The target is a signal peptide and transmembrane protein from Pirellulaceae, possibly just one domain of it.

Target sequence: MSQASRAFQNSQGGPTLRSVPVSTQNTETPPYASALPAEMPPMMFQLRLNDGRWLSYSYSDVREIESRDAGQIKLTVFAASRTLITIEGRNLRELATLFGMASVRWLEEADPRGRRRPESSAEIMKINVETAQAA

Starting binder sequence: DPESYLDPETARYMREFFRNLKTAAARNRENARRLKERFGQWMESVLGDNPDLLRRINEALDALVRGEDSEETEREFDAILQ

Modelled complex:
């Protein structure tokens, strides 16, 4: 992933050239935001669903964080109702780590009509929210 | 008052965090410990040059996570945040 994407836009770009530190993957913004260690930790995180809803949950209500592989994260949240949040996609290990550090500010479900991200990028394809009262 | 190094916005955030940590500790102590650890990382970046203050804060938060008397812990936070 690292050196293959360097400088091809510049008309040079043989793979034998020395890698540049800036690549197209470094300009790709992930579909989530997080607090840096020196920043004030967020107390809540926000799910931005592709149907236009934004749902906020408190880290103080999170009971369990389960990451199955780089493609799935499950959060069990015990607020007023038991809530299971299932996040599915690709390349989500960093996101799972950030949840474990209570550092995620928000995450955004991909628009199904939107452009696919590069294969090495994090992508959130589906966010499912189930509450005890959900039908 | 050697403990008055926090600006009002930071002090307000810490009071709110204290309240959220109480809620987390009442529901799941492992989650509370995780939150305290993350808060501690931030505190080290903000108060790294005041180790006595950092220690007092960490001790108060540890007591809270252990389920000790929250009134005594709250008084300690009030003293720290003044």
């Amino acid at each position: 992933m690292s050196q293959a994407s360097r400088a091809f836009q510049n008309s040079q770009g043989g793979p034998t050239l020395r890698s540049v530190p800036v690549s197209t993957q470094n300009t790709e913004t992930p579909p989530y935001a997080s607090a840096l260690p020196a920043e004030m930790p967020p107390m809540m995180f926000q799910l931005r669903l592709n149907d236009g809803r934004w749902l906020s949950y408190s880290y103080s209500d999170v009971r369990e964080i389960e990451s199955r592989d780089a493609g799935q994260i499950k959060l069990t949240v015990f607020a007023a109702s038991r809530t299971l949040i299932t996040i599915e996609g690709r390349n989500l290990r960093e996101l799972a780590t950030l949840f474990g550090m209570a550092s995620v500010r928000w995450l955004e479900e991909a628009d199904p009509r939107g452009r696919r991200r590069p294969e090495s990028s994090a992508e959130i394809m589906k966010i499912n929210v189930e509450t005890a009262q959900a039908a | 008052d050697p403990e008055s190094y926090l600006d009002p916005e930071t002090a307000r955030y810490m009071r709110e965090f204290f309240r959220n940590l109480k809620t987390a500790a009442a529901r799941n102590r492992e989650n509370a410990r995780r939150l305290k650890e993350r808060f501690g990382q931030w505190m080290e970046s903000v108060l790294g040059d005041n180790p006595d203050l950092l220690r007092r804060i960490n001790e108060a938060l540890d007591a809270l996570v252990r389920g000790e008397d929250s009134e005594e812990t709250e008084r300690e936070f009030d003293a720290i945040l003044q």

All structures and changes in binding described here are predictions, not measurements.

## Mutant 1: position 34

What does R34V, in the binder's second helix, do to the starting design?

Result: The modelled interface deteriorates. In the parent, Arg34 rests against the target's Gly100, but the mutant has no reliable pose from which to read new contacts. Glycine leaves backbone exposed for a long side chain to lie against, and short, branched valine may not reach it. The starting design remains the parent.

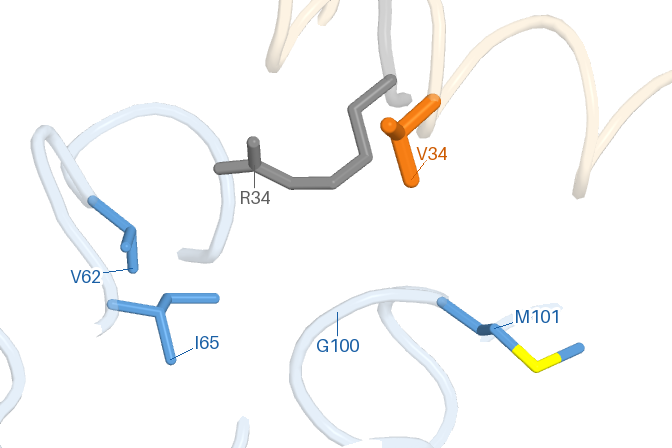
R34V near target Val62, Ile65, Gly100 and Met101, with the old side chain gray, the new one orange and target residues blue. Here and below, any dashes link polar atoms that lie close in one sampled model; the discussion ignores those that don't recur across predictions.

## Mutant 2: position 31

How does N31S, a smaller polar residue in the same helix, fare?

Result: Predicted binding is essentially unchanged. Ser31 hydrogen-bonds to the backbone of target Tyr59 and Val62 just as Asn31 does, so a hydroxyl seems able to stand in for the amide. Elsewhere, binder Arg34 gains contact with target Ile65, and binder Arg38 trades a backbone hydrogen bond with Met101 for one with Glu39. The parent is kept.

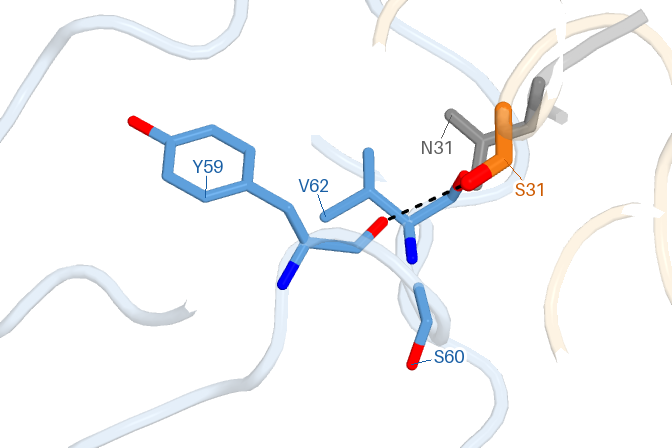
N31S beside target Tyr59, Ser60 and Val62.

## Mutant 3: position 27

What happens when R27E reverses a charge in the binder's first helix?

Result: The modelled interface holds about steady. Arg27 forms a salt bridge with target Asp61 and a hydrogen bond to the backbone of Phe78. Glu27 loses both and puts a negative charge near Asp61. The contacts would suggest a penalty, so they do not explain this outcome. Arg27 stays.

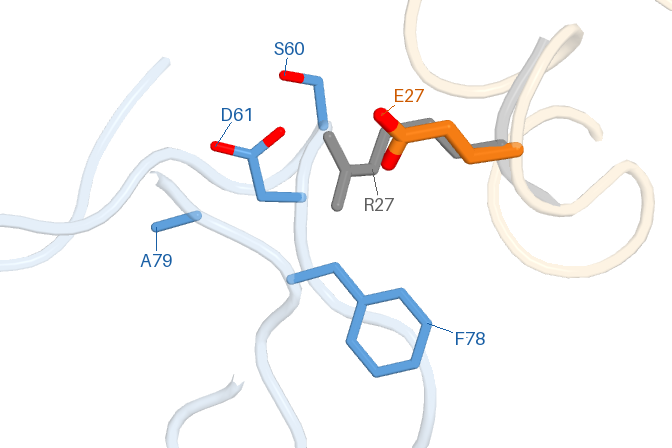
R27E with target Ser60, Asp61, Phe78 and Ala79.

## Mutant 4: positions 23 and 34

What comes of T23I+R34N, one replacement in each of the first two helices?

Result: This mutant is predicted to bind more weakly, and the parent stands. Binder Thr23 only grazes target Ser60, while Arg34 lies against Gly100; their replacements cannot be placed with confidence. Shortening residue 34 may again be the trouble, but its effect cannot be separated from that of the hydrophobic Ile23.

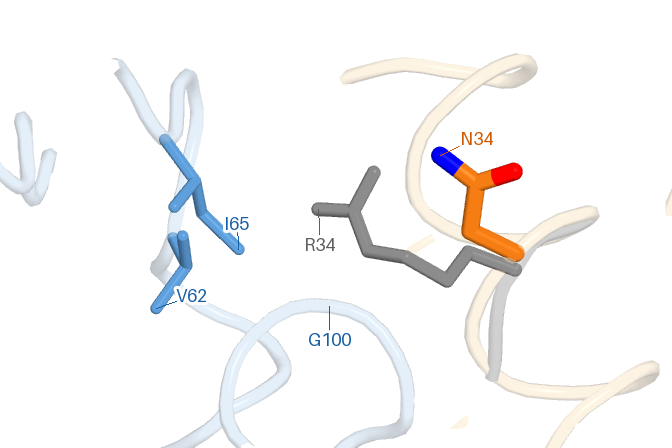
R34N near target Val62, Ile65 and Gly100, with the mutant laid onto the parent's pose.

## Mutant 5: position 16

Does E16L, which puts a hydrophobic residue in the first helix, make a difference?

Result: There is no appreciable change in predicted binding. Leu16 lies against target Met43 as Glu16 does, and binder Asn31 adds a contact with Val62. Leucine is a natural partner for methionine, but glutamate's carbon stem may already supply what this contact needs. The replacement is not adopted.

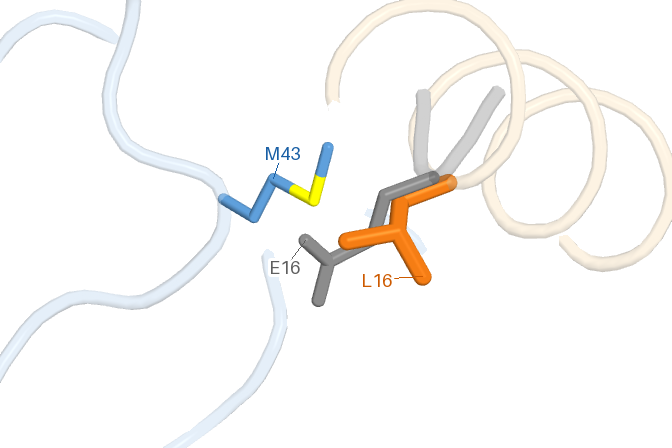
E16L next to target Met43.

## Mutant 6: positions 27 and 38

How does the binder respond to R27E+R38Q, which removes two arginines?

Result: The modelled interface deteriorates, and no dependable pose emerges. Besides Arg27's bonds to target Asp61 and Phe78, the mutant gives up Arg38, which hydrogen-bonds to Ser103 and the backbone of Leu36 and Met101 while lying against Pro41 and Met101.

Since R27E alone changes little, suspicion falls on R38Q, though it is not tested separately. Glutamine is shorter and uncharged, and probably cannot link these separate stretches of the target. The parent is retained.

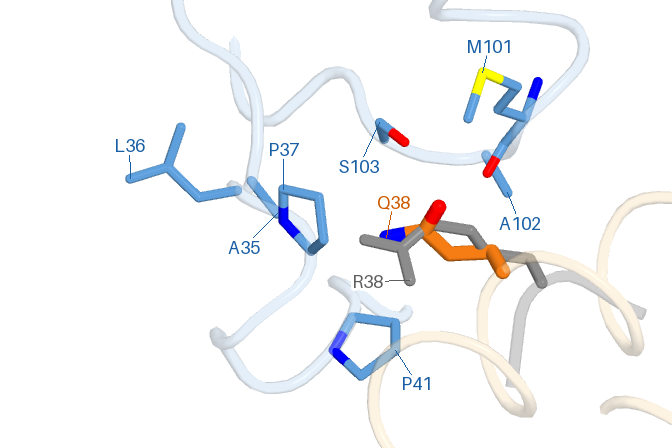
R38Q among target Leu36, Pro37, Pro41, Met101 and Ser103.

## Mutant 7: position 17

What follows from F17S, which removes an aromatic ring from the first helix?

Result: Predicted binding weakens. Phe17 only brushes target Met43, and the serine mutant's pose is uncertain. So light a contact hardly explains the loss; the ring may also support the binder's own fold or shelter neighbouring contacts from water. Phe17 stays.

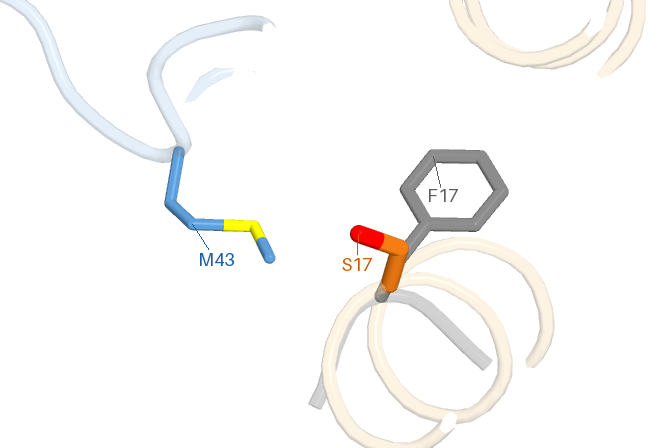
F17S near target Met43.

## Mutant 8: positions 20 and 23

What is the effect of N20H+T23K, about one turn apart on the first helix?

Result: The modelled interface improves greatly. Asn20 just skims target Met43 and Ser60, whereas His20 settles against both and against Tyr59. Lys23 likewise turns Thr23's glancing contact with Ser60 into a firm one. Elsewhere, binder Arg27 now presses against target Asp61, and binder Arg38 against Pro37.

The histidine ring and the long lysine chain appear to fill space that the shorter residues leave open, though their separate shares are unknown. Both are carried forward, and this mutant becomes the parent.

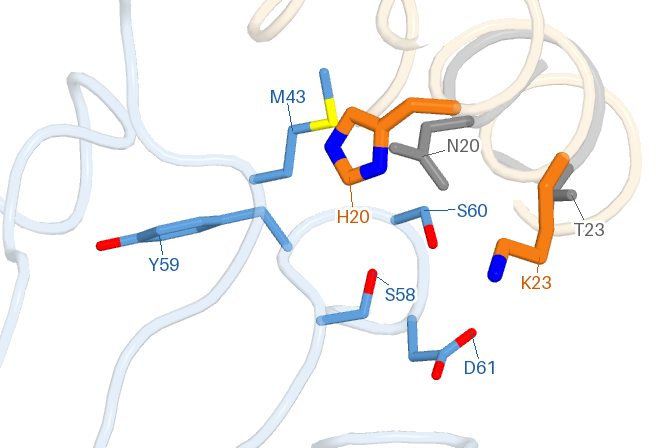
N20H+T23K with target Met43, Ser58, Tyr59, Ser60 and Asp61.

## Mutant 9: positions 27 and 41

How does R27H+Q41S, spanning the first two helices, compare with the new parent?

Result: It is predicted to bind more weakly and is set aside. His27 loses arginine's salt bridge to target Asp61 and hydrogen bond to Phe78, and merely grazes Ser60, Asp61 and Arg63. Binder Gln41 lightly touches target Pro37 and Met101, while Ser41 makes no lasting contact. Binder Arg38 also stops resting on Pro37.

Because R27E is tolerated, the lost salt bridge is an unconvincing explanation on its own. Loosening around Pro37 may matter, but neither replacement is isolated.

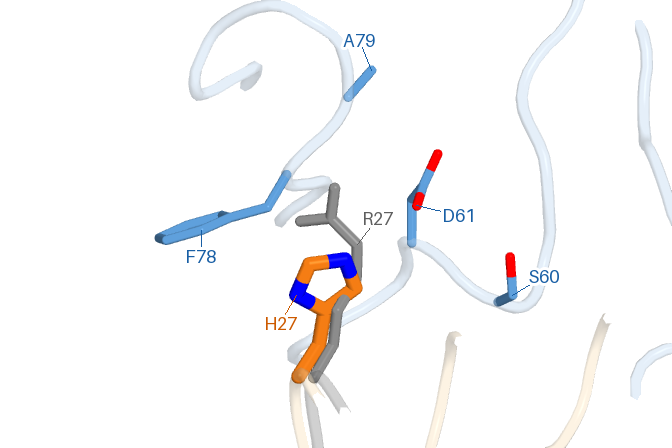
R27H beside target Ser60, Asp61, Phe78 and Ala79.

## Mutant 10: positions 7 and 44

What does D7T+E44A do, removing acidic residues from a binder loop and the second helix?

Result: Predicted binding stays much the same. Neither position has a persistent contact with the target before or after, which probably accounts for the tolerance. Binder Arg38 loses its hold on target Pro37, including a backbone hydrogen bond, at no evident cost, so that contact alone is unlikely to explain the previous outcome. The parent is unchanged.

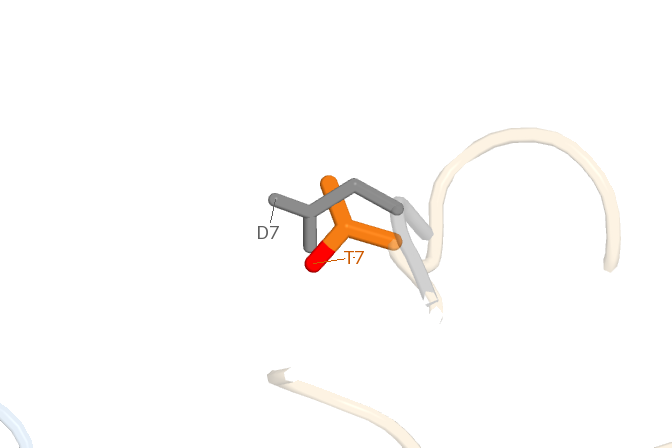
D7T, with no target residue close enough to be drawn.

## Mutant 11: positions 16 and 31

What happens with E16Q+N31E, which removes a negative charge from the first helix and adds one to the second?

Result: The modelled interface deteriorates sharply, leaving no trustworthy pose. In the parent, Glu16 lies against target Met43, and Asn31 hydrogen-bonds to the backbone of Tyr59 and Val62.

Position 16 has already accepted leucine, making N31E the likelier cause, though this is an inference. Asparagine and serine are compact and can donate hydrogen bonds. Glutamate is longer, normally cannot donate, and would bring a charge against the target's backbone. Neither replacement is kept.

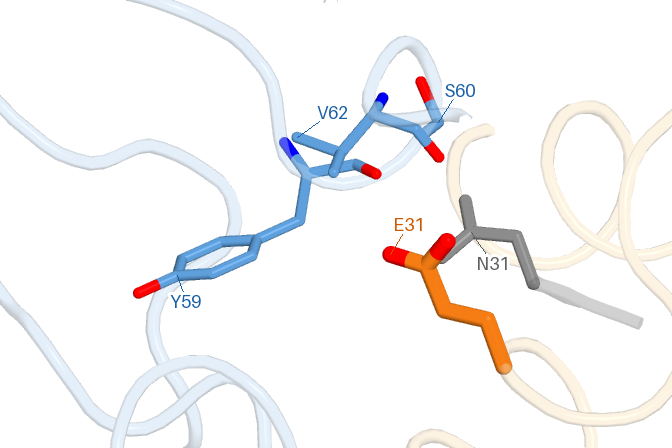
N31E near target Tyr59, Ser60 and Val62.

## Mutant 12: position 10

Does T10Q, a longer polar residue early in the first helix, alter anything?

Result: The modelled interface is about as good as before. Thr10 brushes target Met40, whereas Gln10 makes no regular contact, and binder Arg38 loses its hydrogen bond to the backbone of Met101. Position 10 seems too peripheral to contribute much. The parent carries on.

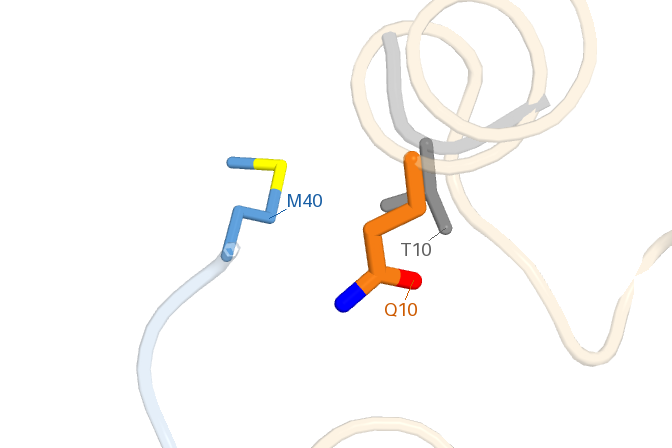
T10Q near target Met40.

## Mutant 13: positions 23 and 38

How does K23N+R38L fare, with two basic residues exchanged for shorter, neutral ones?

Result: The mutant is predicted to bind far more weakly. Asn23 only skims target Ser60, where Lys23 sits firmly. Leu38 keeps contact with Met101 but loses arginine's packing against Pro37 and Pro41, along with its hydrogen bonds to Ser103 and the backbone of Leu36, Pro37 and Met101.

Other contacts go too: binder Arg34 with target Gly100, binder Trp42 with Glu39, and binder Ser45 with Ala38. Binder Asn28 gains one with Arg63. Leucine's side chain cannot hydrogen-bond, which plausibly loosens the second helix, although K23N may share responsibility. The parent is retained.

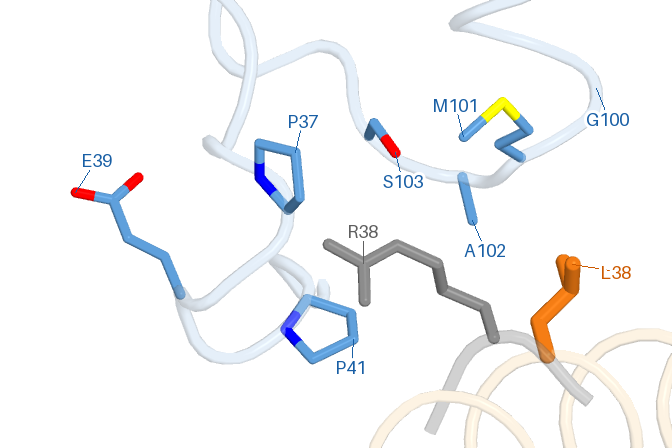
R38L among target Pro37, Glu39, Pro41, Met101 and Ser103.

## Mutant 14: position 17

What does F17Y achieve by adding a hydroxyl to a ring in the first helix?

Result: Tighter binding is predicted. Where Phe17 only grazes target Met43, Tyr17 lies against both Met43 and Pro41. Binder Asn28 gains contact with Arg63 and binder Arg34 with Ile65, while binder Glu16 eases away from Met43. Binder Arg38 shifts a backbone hydrogen bond from Met101 to Glu39.

Aromatic rings sit well against proline and methionine. With serine faring worse here, the gain probably comes from keeping the ring and extending its reach, as no hydrogen bond from the hydroxyl is seen. This mutant becomes the parent.

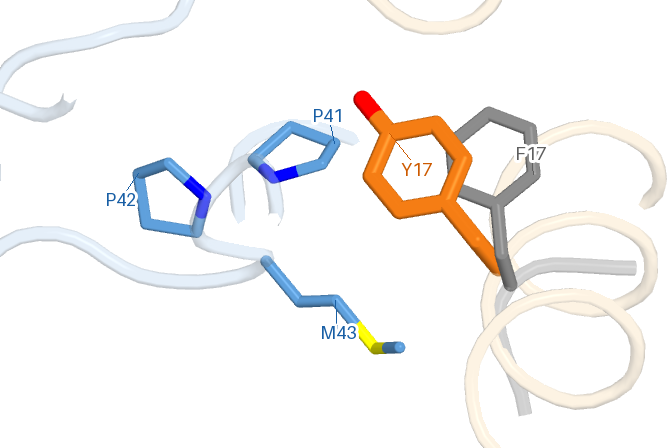
F17Y with target Pro41, Pro42 and Met43.

## Mutant 15: position 34

What does the charge reversal R34E in the second helix do to this parent?

Result: The modelled interface deteriorates. Arg34 lies against target Ile65 and Gly100, but Glu34 loses Ile65 and scarcely reaches Gly100. Valine, asparagine and glutamate are all shorter than arginine, and all appear in mutants predicted to bind more weakly. Reach may be the common factor, though positive charge could also count. Arg34 stays.

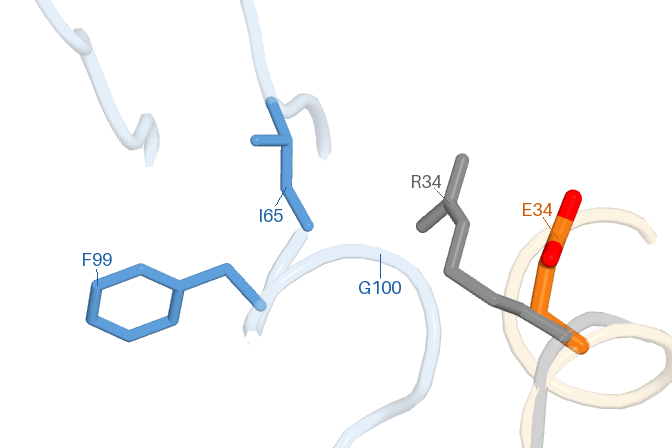
R34E near target Ile65, Phe99 and Gly100.

## Mutant 16: position 73

What comes of T73L, a hydrophobic replacement in the binder's fourth helix?

Result: Predicted binding hardly moves. Neither Thr73 nor Leu73 keeps any contact with the target, so the extra hydrophobic surface apparently finds no partner there. The replacement is not adopted.

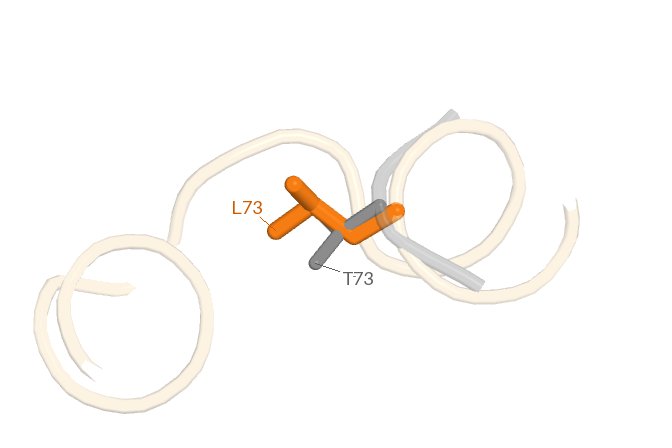
T73L, with the parent laid onto the mutant's pose and no target residue close enough to be drawn.

## Mutant 17: positions 16 and 27

How does the binder take E16A+R27G, which trims two side chains in the first helix?

Result: The modelled interface is largely unaffected. Ala16 brushes target Met43 just as Glu16 does in this parent. Gly27 gives up the salt bridge to Asp61 and the hydrogen bond to Phe78, and only grazes Arg63. As with R27E, these bonds seem dispensable, perhaps because water competes for the same groups. The parent is kept.

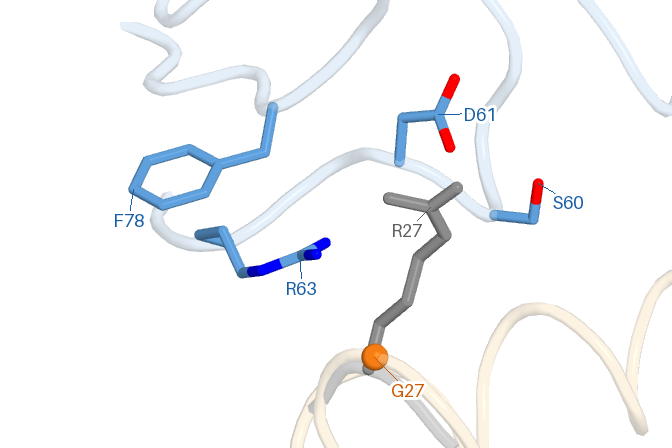
R27G with target Ser60, Asp61, Arg63 and Phe78.

## The resulting design

The best design overall is mutant 14, which carries F17Y+N20H+T23K. Its interface is modelled with confidence, and it is predicted to bind far more tightly than the starting design.

Final binder sequence: DPESYLDPETARYMREYFRHLKKAAARNRENARRLKERFGQWMESVLGDNPDLLRRINEALDALVRGEDSEETEREFDAILQ

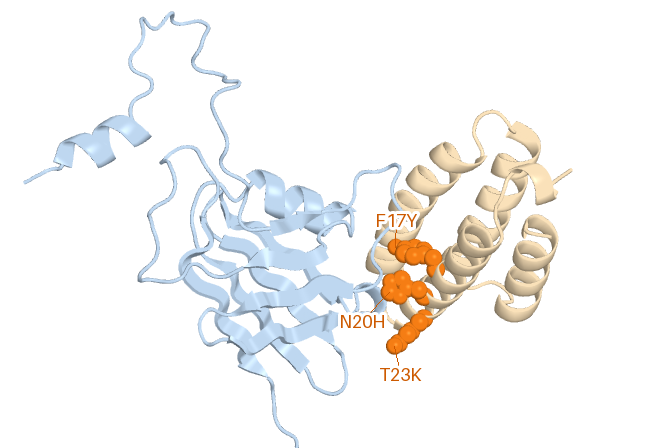
The whole final complex, with the target pale blue, the binder pale orange and side chains that differ from the start as orange spheres.

## What this target wants

Along the binder's first helix, the predictions favor side chains large enough to meet the target. These are tyrosine at 17 against target Pro41 and Met43, and histidine at 20 paired with lysine at 23, together covering Met43, Tyr59 and Ser60.

Along the second helix, they favor a small, neutral hydrogen-bonding residue at 31, asparagine or serine, facing the backbone of target Tyr59 and Val62. Arginine is preferred at 34 for reaching Ile65 and Gly100. It is also preferred at 38, where it links the target's loop from Leu36 to Pro41 with Met101 and Ser103. Binder Tyr13, Ala24, Asn28, Leu35, Trp42 and Ser45 also make contacts, but are never varied.

The predictions argue against serine at 17 and shorter residues at 34. Glutamate at 31, glutamine or leucine at 38, and R27H+Q41S also look best avoided, although that evidence comes from paired replacements. Binder positions 7, 10, 16, 44 and 73 appear to offer latitude, as does 27 for glutamate or glycine, despite the salt bridge that arginine makes there.